User: The target is 5-formyltetrahydrofolate cyclo-ligase from Cyclobacteriaceae.

Target sequence: MIPAKEYIREKYKKKRAVLSDQDKMDLDHKILARAIDWLKSGDFPKKAHLFLPIGKQKEVDTFPLLEWFWENGWDVYSSKISSKSLDMETIFLEPNTSFTTSTWGIPFPNHYQEVEVQEFSLIFLPLLAYDRSGYRIGFGKGYYDKFLAGIDFDPVKVGLSYFTPEPSLPYECHDIPLDFCITPEKIFTF

Starting minibinder: GKSGRILTPEDRKEIEDFLEKYIKKLKRIYEKLKNAESDYKYRRYAAQIGYVVAYIGKFLDEF

Folding the sequences together gives this model.
Amino acid sequence: MIPAKEYIREKYKKKRAVLSDQDKMDLDHKILARAIDWLKSGDFPKKAHLFLPIGKQKEVDTFPLLEWFWENGWDVYSSKISSKSLDMETIFLEPNTSFTTSTWGIPFPNHYQEVEVQEFSLIFLPLLAYDRSGYRIGFGKGYYDKFLAGIDFDPVKVGLSYFTPEPSLPYECHDIPLDFCITPEKIFTF
Amino acid sequence: GKSGRILTPEDRKEIEDFLEKYIKKLKRIYEKLKNAESDYKYRRYAAQIGYVVAYIGKFLDEF
């Protein structure tokens, strides 16, 4: 773990924490609207990997985007962490499934199928910070870089963020950059 | 590796299983690179190979 990355993580955790519930809801709505416009303008195969937001971490609320995907005929996959192996497992989210939320705010789908990794066209990646080259800093577990290193296809990698990019962040040669980041005000391309 | 610890038979099996899996993935990405329909896709697969190779190095450094 690089000490500079921990400083950036703490900085952005604080930036999220000071968002009021109303400000977060407004920003989530703007991100959703922009993401939907972007998706409609593209010609993507209708398979997406979408993170489910951890409420206590004030992640961007992806549930309305999930509903939009289902209404528009997309297959949506996500990941869960096996409590025993600590590996990311791919799940198919059954359309219109409901969710149970843990005391830590971790959403768990009530109906899903464990599946082998599917060739999705888009992956939405959680992050705390990102830079003008598309490198991101997450919560420090490296699950998504490991997951992306383990696939043999090339999805479009999309961040969702309330904030503008840093000029430059520390990164390592195995860190995989984003292709886009959708913010309330614009889409950054890398 | 970076840890410098003594390798158990279980460690060796873990390393071998990992390498076999990721070498197969590199071969599949390489075939896609050879068949790429554009310079853009070709460069994307080449970059992907680079990221996978870097990840292999990171894994082996744990041993």

Model: All structures and binding effects here are computed estimates, untested by experiment.

User: Binder K25 lies against target G150 and hydrogen-bonds to its backbone, while binder R28 and I29 touch target D152, R28 with a salt bridge. Does changing K to S at position 25, R to V at 28 and I to F at 29 enhance binding?

Model: Yes, predicted binding improves, and this becomes the working design. S25 hydrogen-bonds to the target backbone at A149 and I151, V28 touches target D152, and F29 reaches both D152 and F153. These gains may outweigh the lost salt bridge, but no single change can be credited.

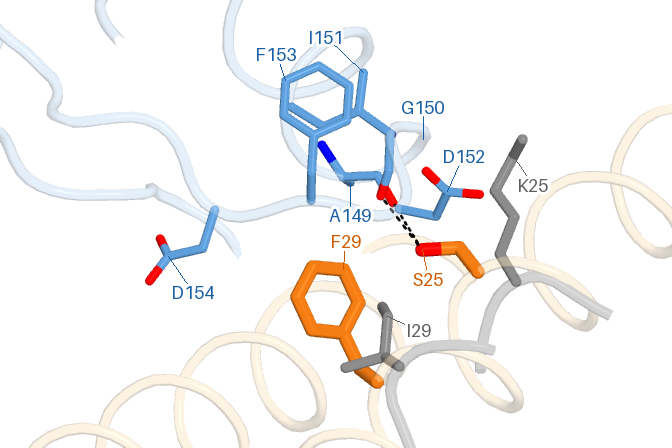
K to S at 25 and I to F at 29 beside target A149 to D154, with old side chains gray, new ones orange and target residues blue. The close-ups each come from a single predicted structure, whose polar contacts are dashed; the text goes by what most predictions agree on, which may be fewer bonds.

User: Binder V28 touches target D152, F29 rests on target D152 and F153, and K32 only grazes that pair. With V to R at position 28, F to I at 29 and K to R at 32, is binding tighter or looser?

Model: Tighter, as modelled, so this is the new working design. R28 regains its salt bridge and I29 touches target D152. R32 forms salt bridges with target E119 and D152, hydrogen-bonds to the D152 backbone and lies against D152 and F153. Arginine's broad, positive tip probably suits this acidic patch.

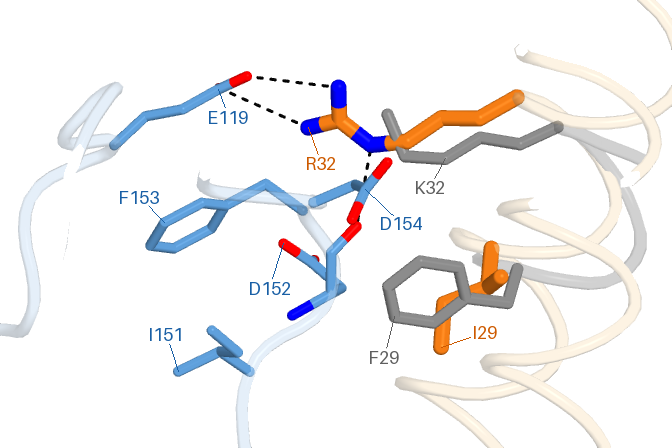
K to R at 32 and F to I at 29, near target E119, D152 and F153.

User: Given those contacts of binder R32, how well does the design bind after R to L at position 32?

Model: Probably far less well, with no reliable complex predicted. Leucine's side chain offers neither charge nor hydrogen bonds, which likely explains the loss.

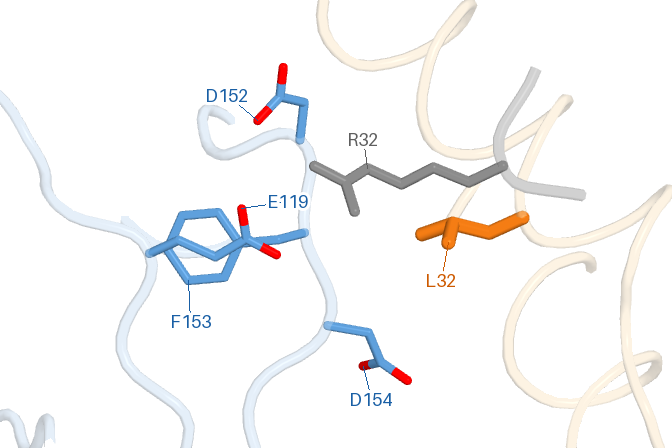
R to L at 32, near target E119, D152 and F153.

User: Binder Q48 hydrogen-bonds to the target backbone at I151 and F153. Would a variant with Q to Y at position 48 outcompete the working design?

Model: No, it is expected to lose badly, and its placement is uncertain. A rigid ring may not fit where the slimmer glutamine reaches the loop backbone.

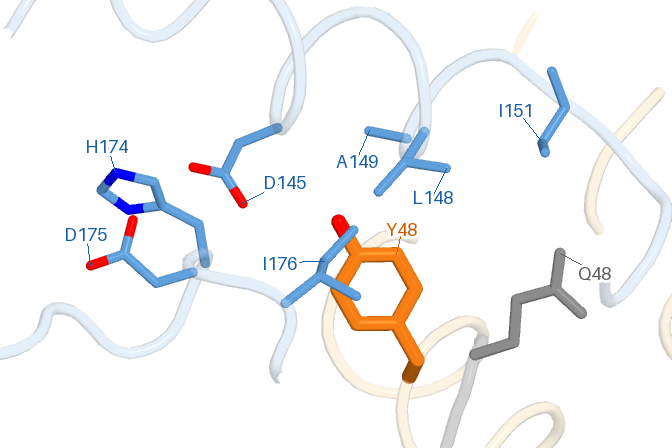
Q to Y at 48, overlaid on the earlier pose near target L148, I151 and I176.

User: Binder Y22 touches target A149 and G150, R32 pairs with target E119 and D152, and R44 with target D154 and D179. What follows from Y to Q at position 22, R to V at 32 and R to Y at 44?

Model: Predicted binding becomes much weaker, with no dependable pose. Removing positive charge opposite the acidic loops is a plausible cause.

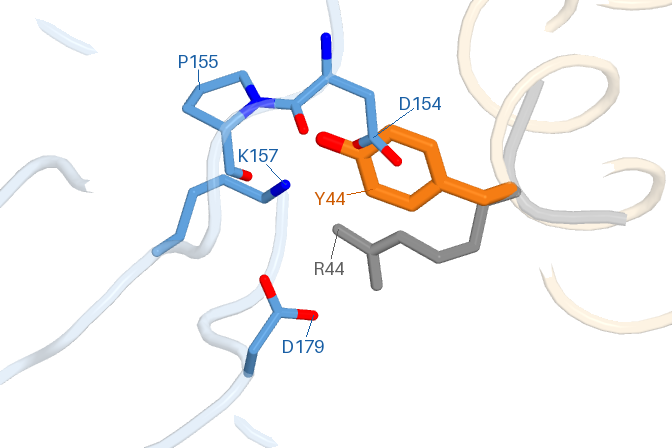
R to Y at 44, overlaid on the earlier pose near target D154, K157 and D179.

User: Does R to E at position 32, replacing the partner of target E119 and D152, enhance binding?

Model: No, computed binding drops sharply and no clear pose emerges. Those acidic residues probably repel glutamate.

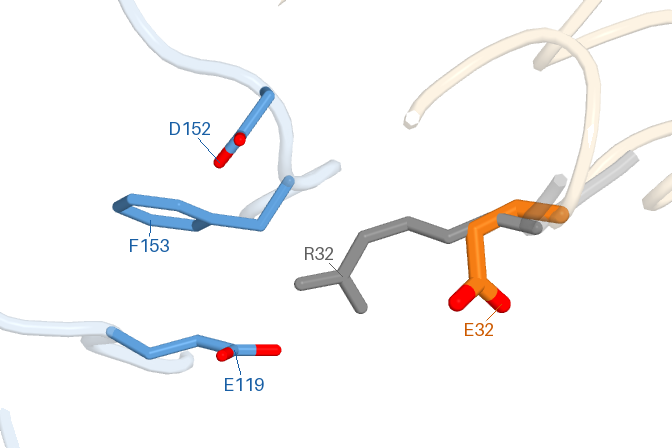
R to E at 32, near target E119, D152 and F153.

User: Binder S25 skims target G150 to D152, R32 bridges target E119 and D152, and K58 touches target H174. Is a variant with S to R at position 25, R to Y at 32 and K to Y at 58 tighter or looser?

Model: Much looser by prediction, without a trustworthy pose. Losing R32 could suffice, so this says little about the other changes.

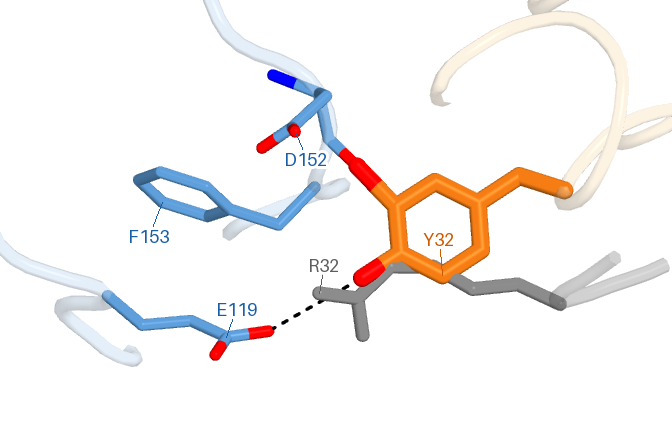
R to Y at 32, near target E119, D152 and F153.

User: Binder S25 makes only glancing contact with target G150 to D152. After S to I at position 25, how well does the design bind?

Model: Probably better, the predictions say, and this becomes the working design. I25 settles against target G150, although binder R28 loses its salt bridge. Glycine leaves the backbone exposed, and a medium-sized hydrophobic side chain may cover it better than serine.

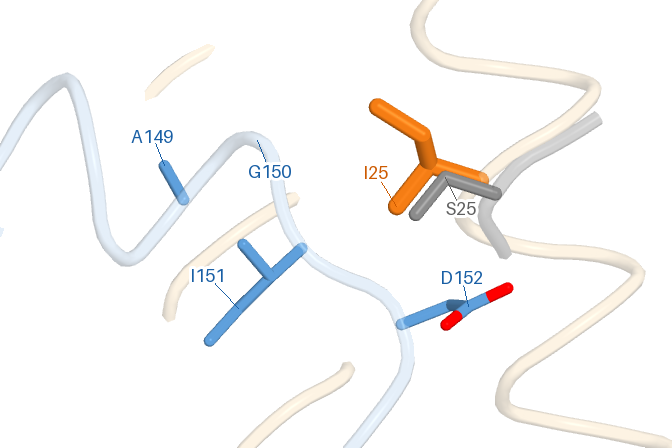
S to I at 25, beside target A149 to D152.

User: Binder R32 holds the target's acidic patch, Y51 lies on target I176 and P177, and V52 on target A149. Would R to N at position 32, Y to V at 51 and V to I at 52 outcompete the working design?

Model: No, this variant is predicted to lose heavily, with no settled pose. Asparagine cannot form salt bridges, and valine probably covers less of the hydrophobic patch than tyrosine.

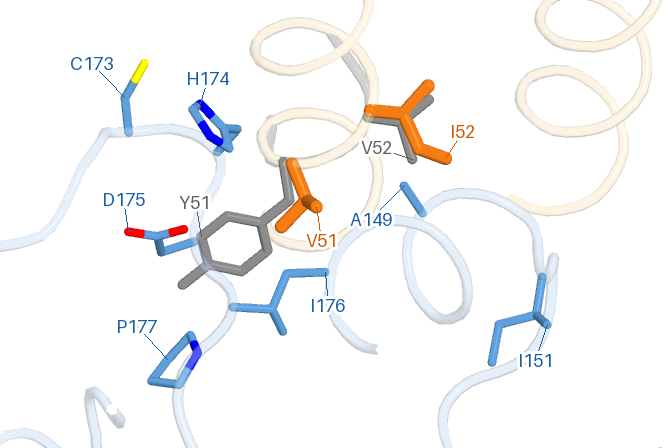
Y to V at 51 and V to I at 52, overlaid on the earlier pose near target A149, I176 and P177.

User: Binder K41 forms a salt bridge with target D154, while Y51 and V52 cover target I176, P177 and A149. What consequence do K to R at position 41, Y to H at 51 and V to L at 52 have?

Model: Modelled binding becomes far weaker, and the pose is unreliable despite R32 remaining. Charge is preserved at 41, so poorer packing by histidine or crowding by leucine seems likelier, though neither is isolated.

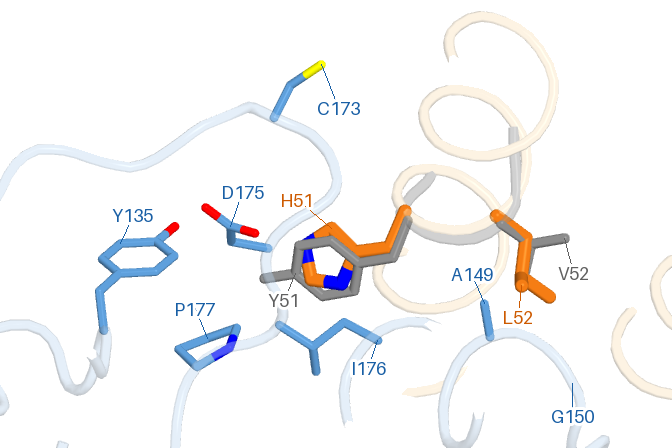
Y to H at 51 and V to L at 52, overlaid on the earlier pose near target Y135, A149, I176 and P177.

User: Binder I25 touches target G150, Q48 bonds to the target backbone at I151 and F153, and K58 touches target H174. Does changing I to K at position 25, Q to K at 48 and K to A at 58 enhance binding?

Model: No, it greatly reduces predicted binding. Yet K25 touches and hydrogen-bonds to target G150, K48 bonds to the target backbone at L148 and I151, and A58 still meets target H174. These contacts do not explain the drop.

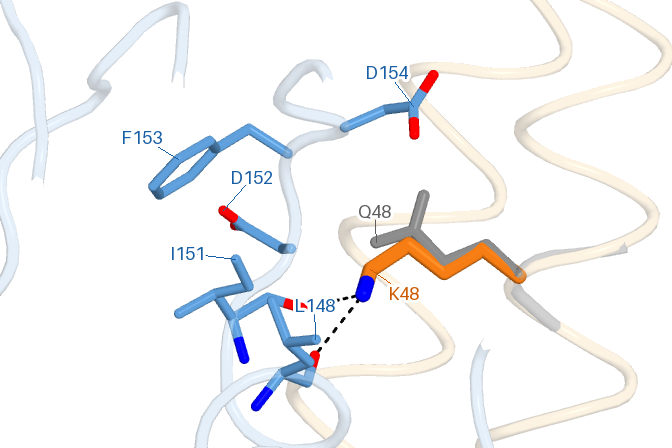
Q to K at 48, near target L148, I151 and F153.

User: With only Q to K at position 48, replacing that backbone-binding glutamine, is the variant tighter or looser?

Model: Neither; predicted affinity is about the same, and the working design keeps Q48. K48 bonds to the target backbone at L148 and I151 and lies along I151 to F153, so another flexible hydrogen-bond donor apparently serves. The previous loss therefore probably involves the changes at 25 or 58, alone or in combination.

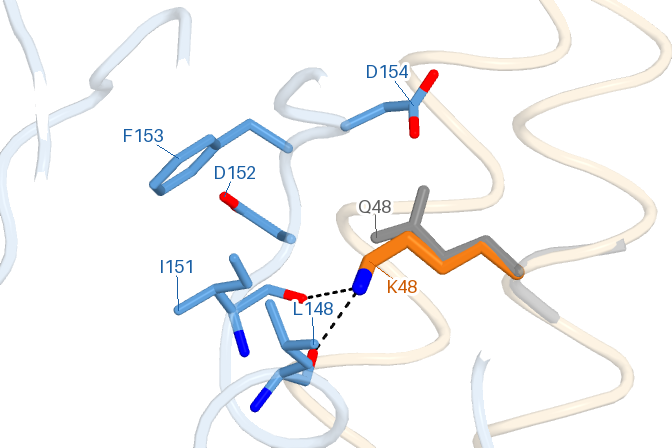
Q to K at 48, beside target L148 and I151 to F153.

User: With I25 in place, binder R32 still pairs with target E119 and D152. How well does this design bind after R to E at position 32?

Model: Probably far less well, with no credible complex modelled. The packing at 25 apparently cannot offset the reversed charge.

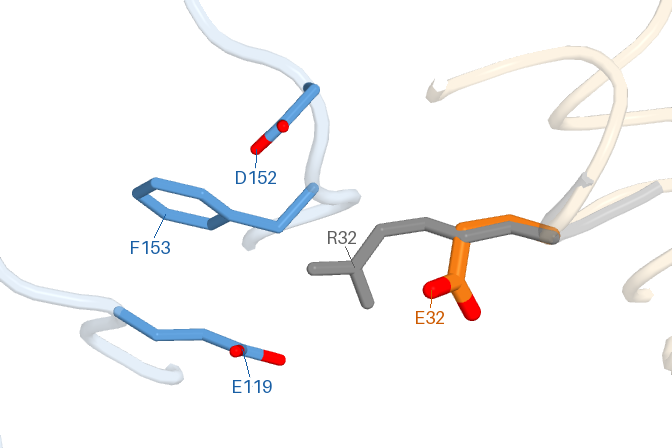
R to E at 32, beside target E119, D152 and F153.

User: Binder Y22 and I25 meet at target G150, and R44 bridges target D154 and D179. Would Y to H at position 22, I to W at 25 and R to H at 44 outcompete the working design?

Model: No, the variant is expected to fall far behind, and its pose is unresolved. Histidine is shorter than arginine and mostly neutral, while tryptophan may crowd the loop. Either could contribute.

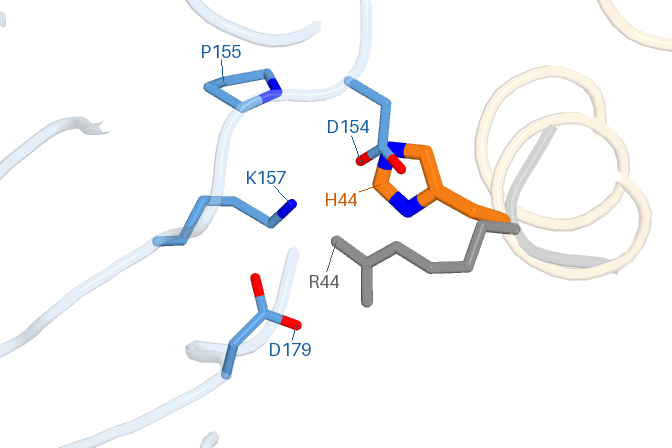
R to H at 44, overlaid on the earlier pose near target D154, K157 and D179.

User: Alongside those contacts of I25 and R44, binder A54 sits against target C173 and H174. What is the effect of I to N at position 25, R to H at 44 and A to L at 54?

Model: Computed binding becomes much weaker, with no convincing placement. Possible causes are lost packing at 25, lost salt bridges at 44 and excess bulk at 54.

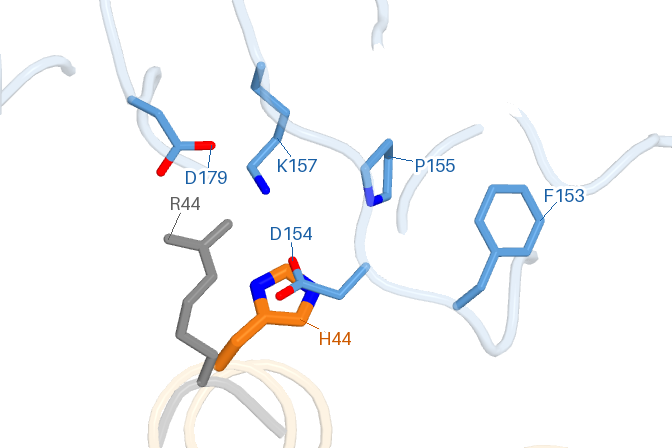
R to H at 44, overlaid on the earlier pose near target F153, D154 and D179.

User: Binder Y22 covers target A149 and G150, while R32 and R44 pair with the target's acidic loops. Does changing Y to W at position 22, R to A at 32 and R to L at 44 enhance binding?

Model: No, predicted binding falls steeply, leaving no reliable pose. Losing both arginines' charges is the likely reason.

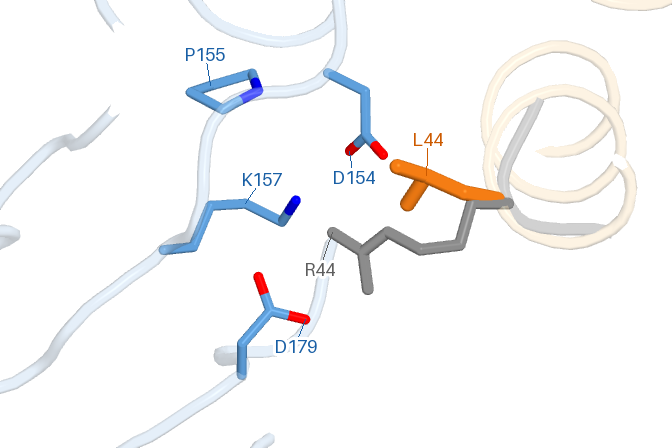
R to L at 44, overlaid on the earlier pose near target D154, K157 and D179.

User: Which design ranks best overall?

Model: The working design, which is predicted to bind far better than the start. Its net changes are K to I at position 25 and K to R at position 32.

Final sequence: GKSGRILTPEDRKEIEDFLEKYIKILKRIYERLKNAESDYKYRRYAAQIGYVVAYIGKFLDEF

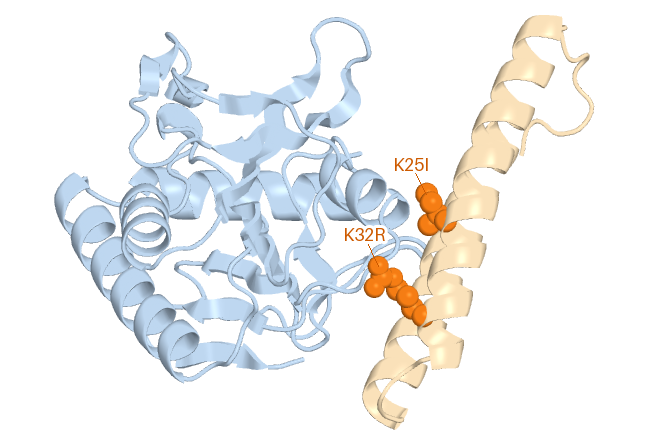
The final complex, with the target pale blue, the binder pale orange and the side chains that differ from the start as orange spheres.

User: What does this target want from a binder?

Model: The predictions favor positive charge facing its acidic loops, with close packing alongside. The clearest preferences are arginine at binder position 32, against target E119 and D152, and isoleucine over serine at 25, against target G150. Position 48 appears to need a flexible donor to the target backbone, either glutamine or lysine.

Evidence elsewhere comes from combined changes and is less certain. It supports keeping binder R44 opposite target D154 and D179, Y22 over target A149 and G150, Y51 over target I176 and P177, and small side chains at 52 and 54. The predictions argue against a neutral or acidic residue at 32, a bulky ring at 48 and, more tentatively, removing the charge at 44.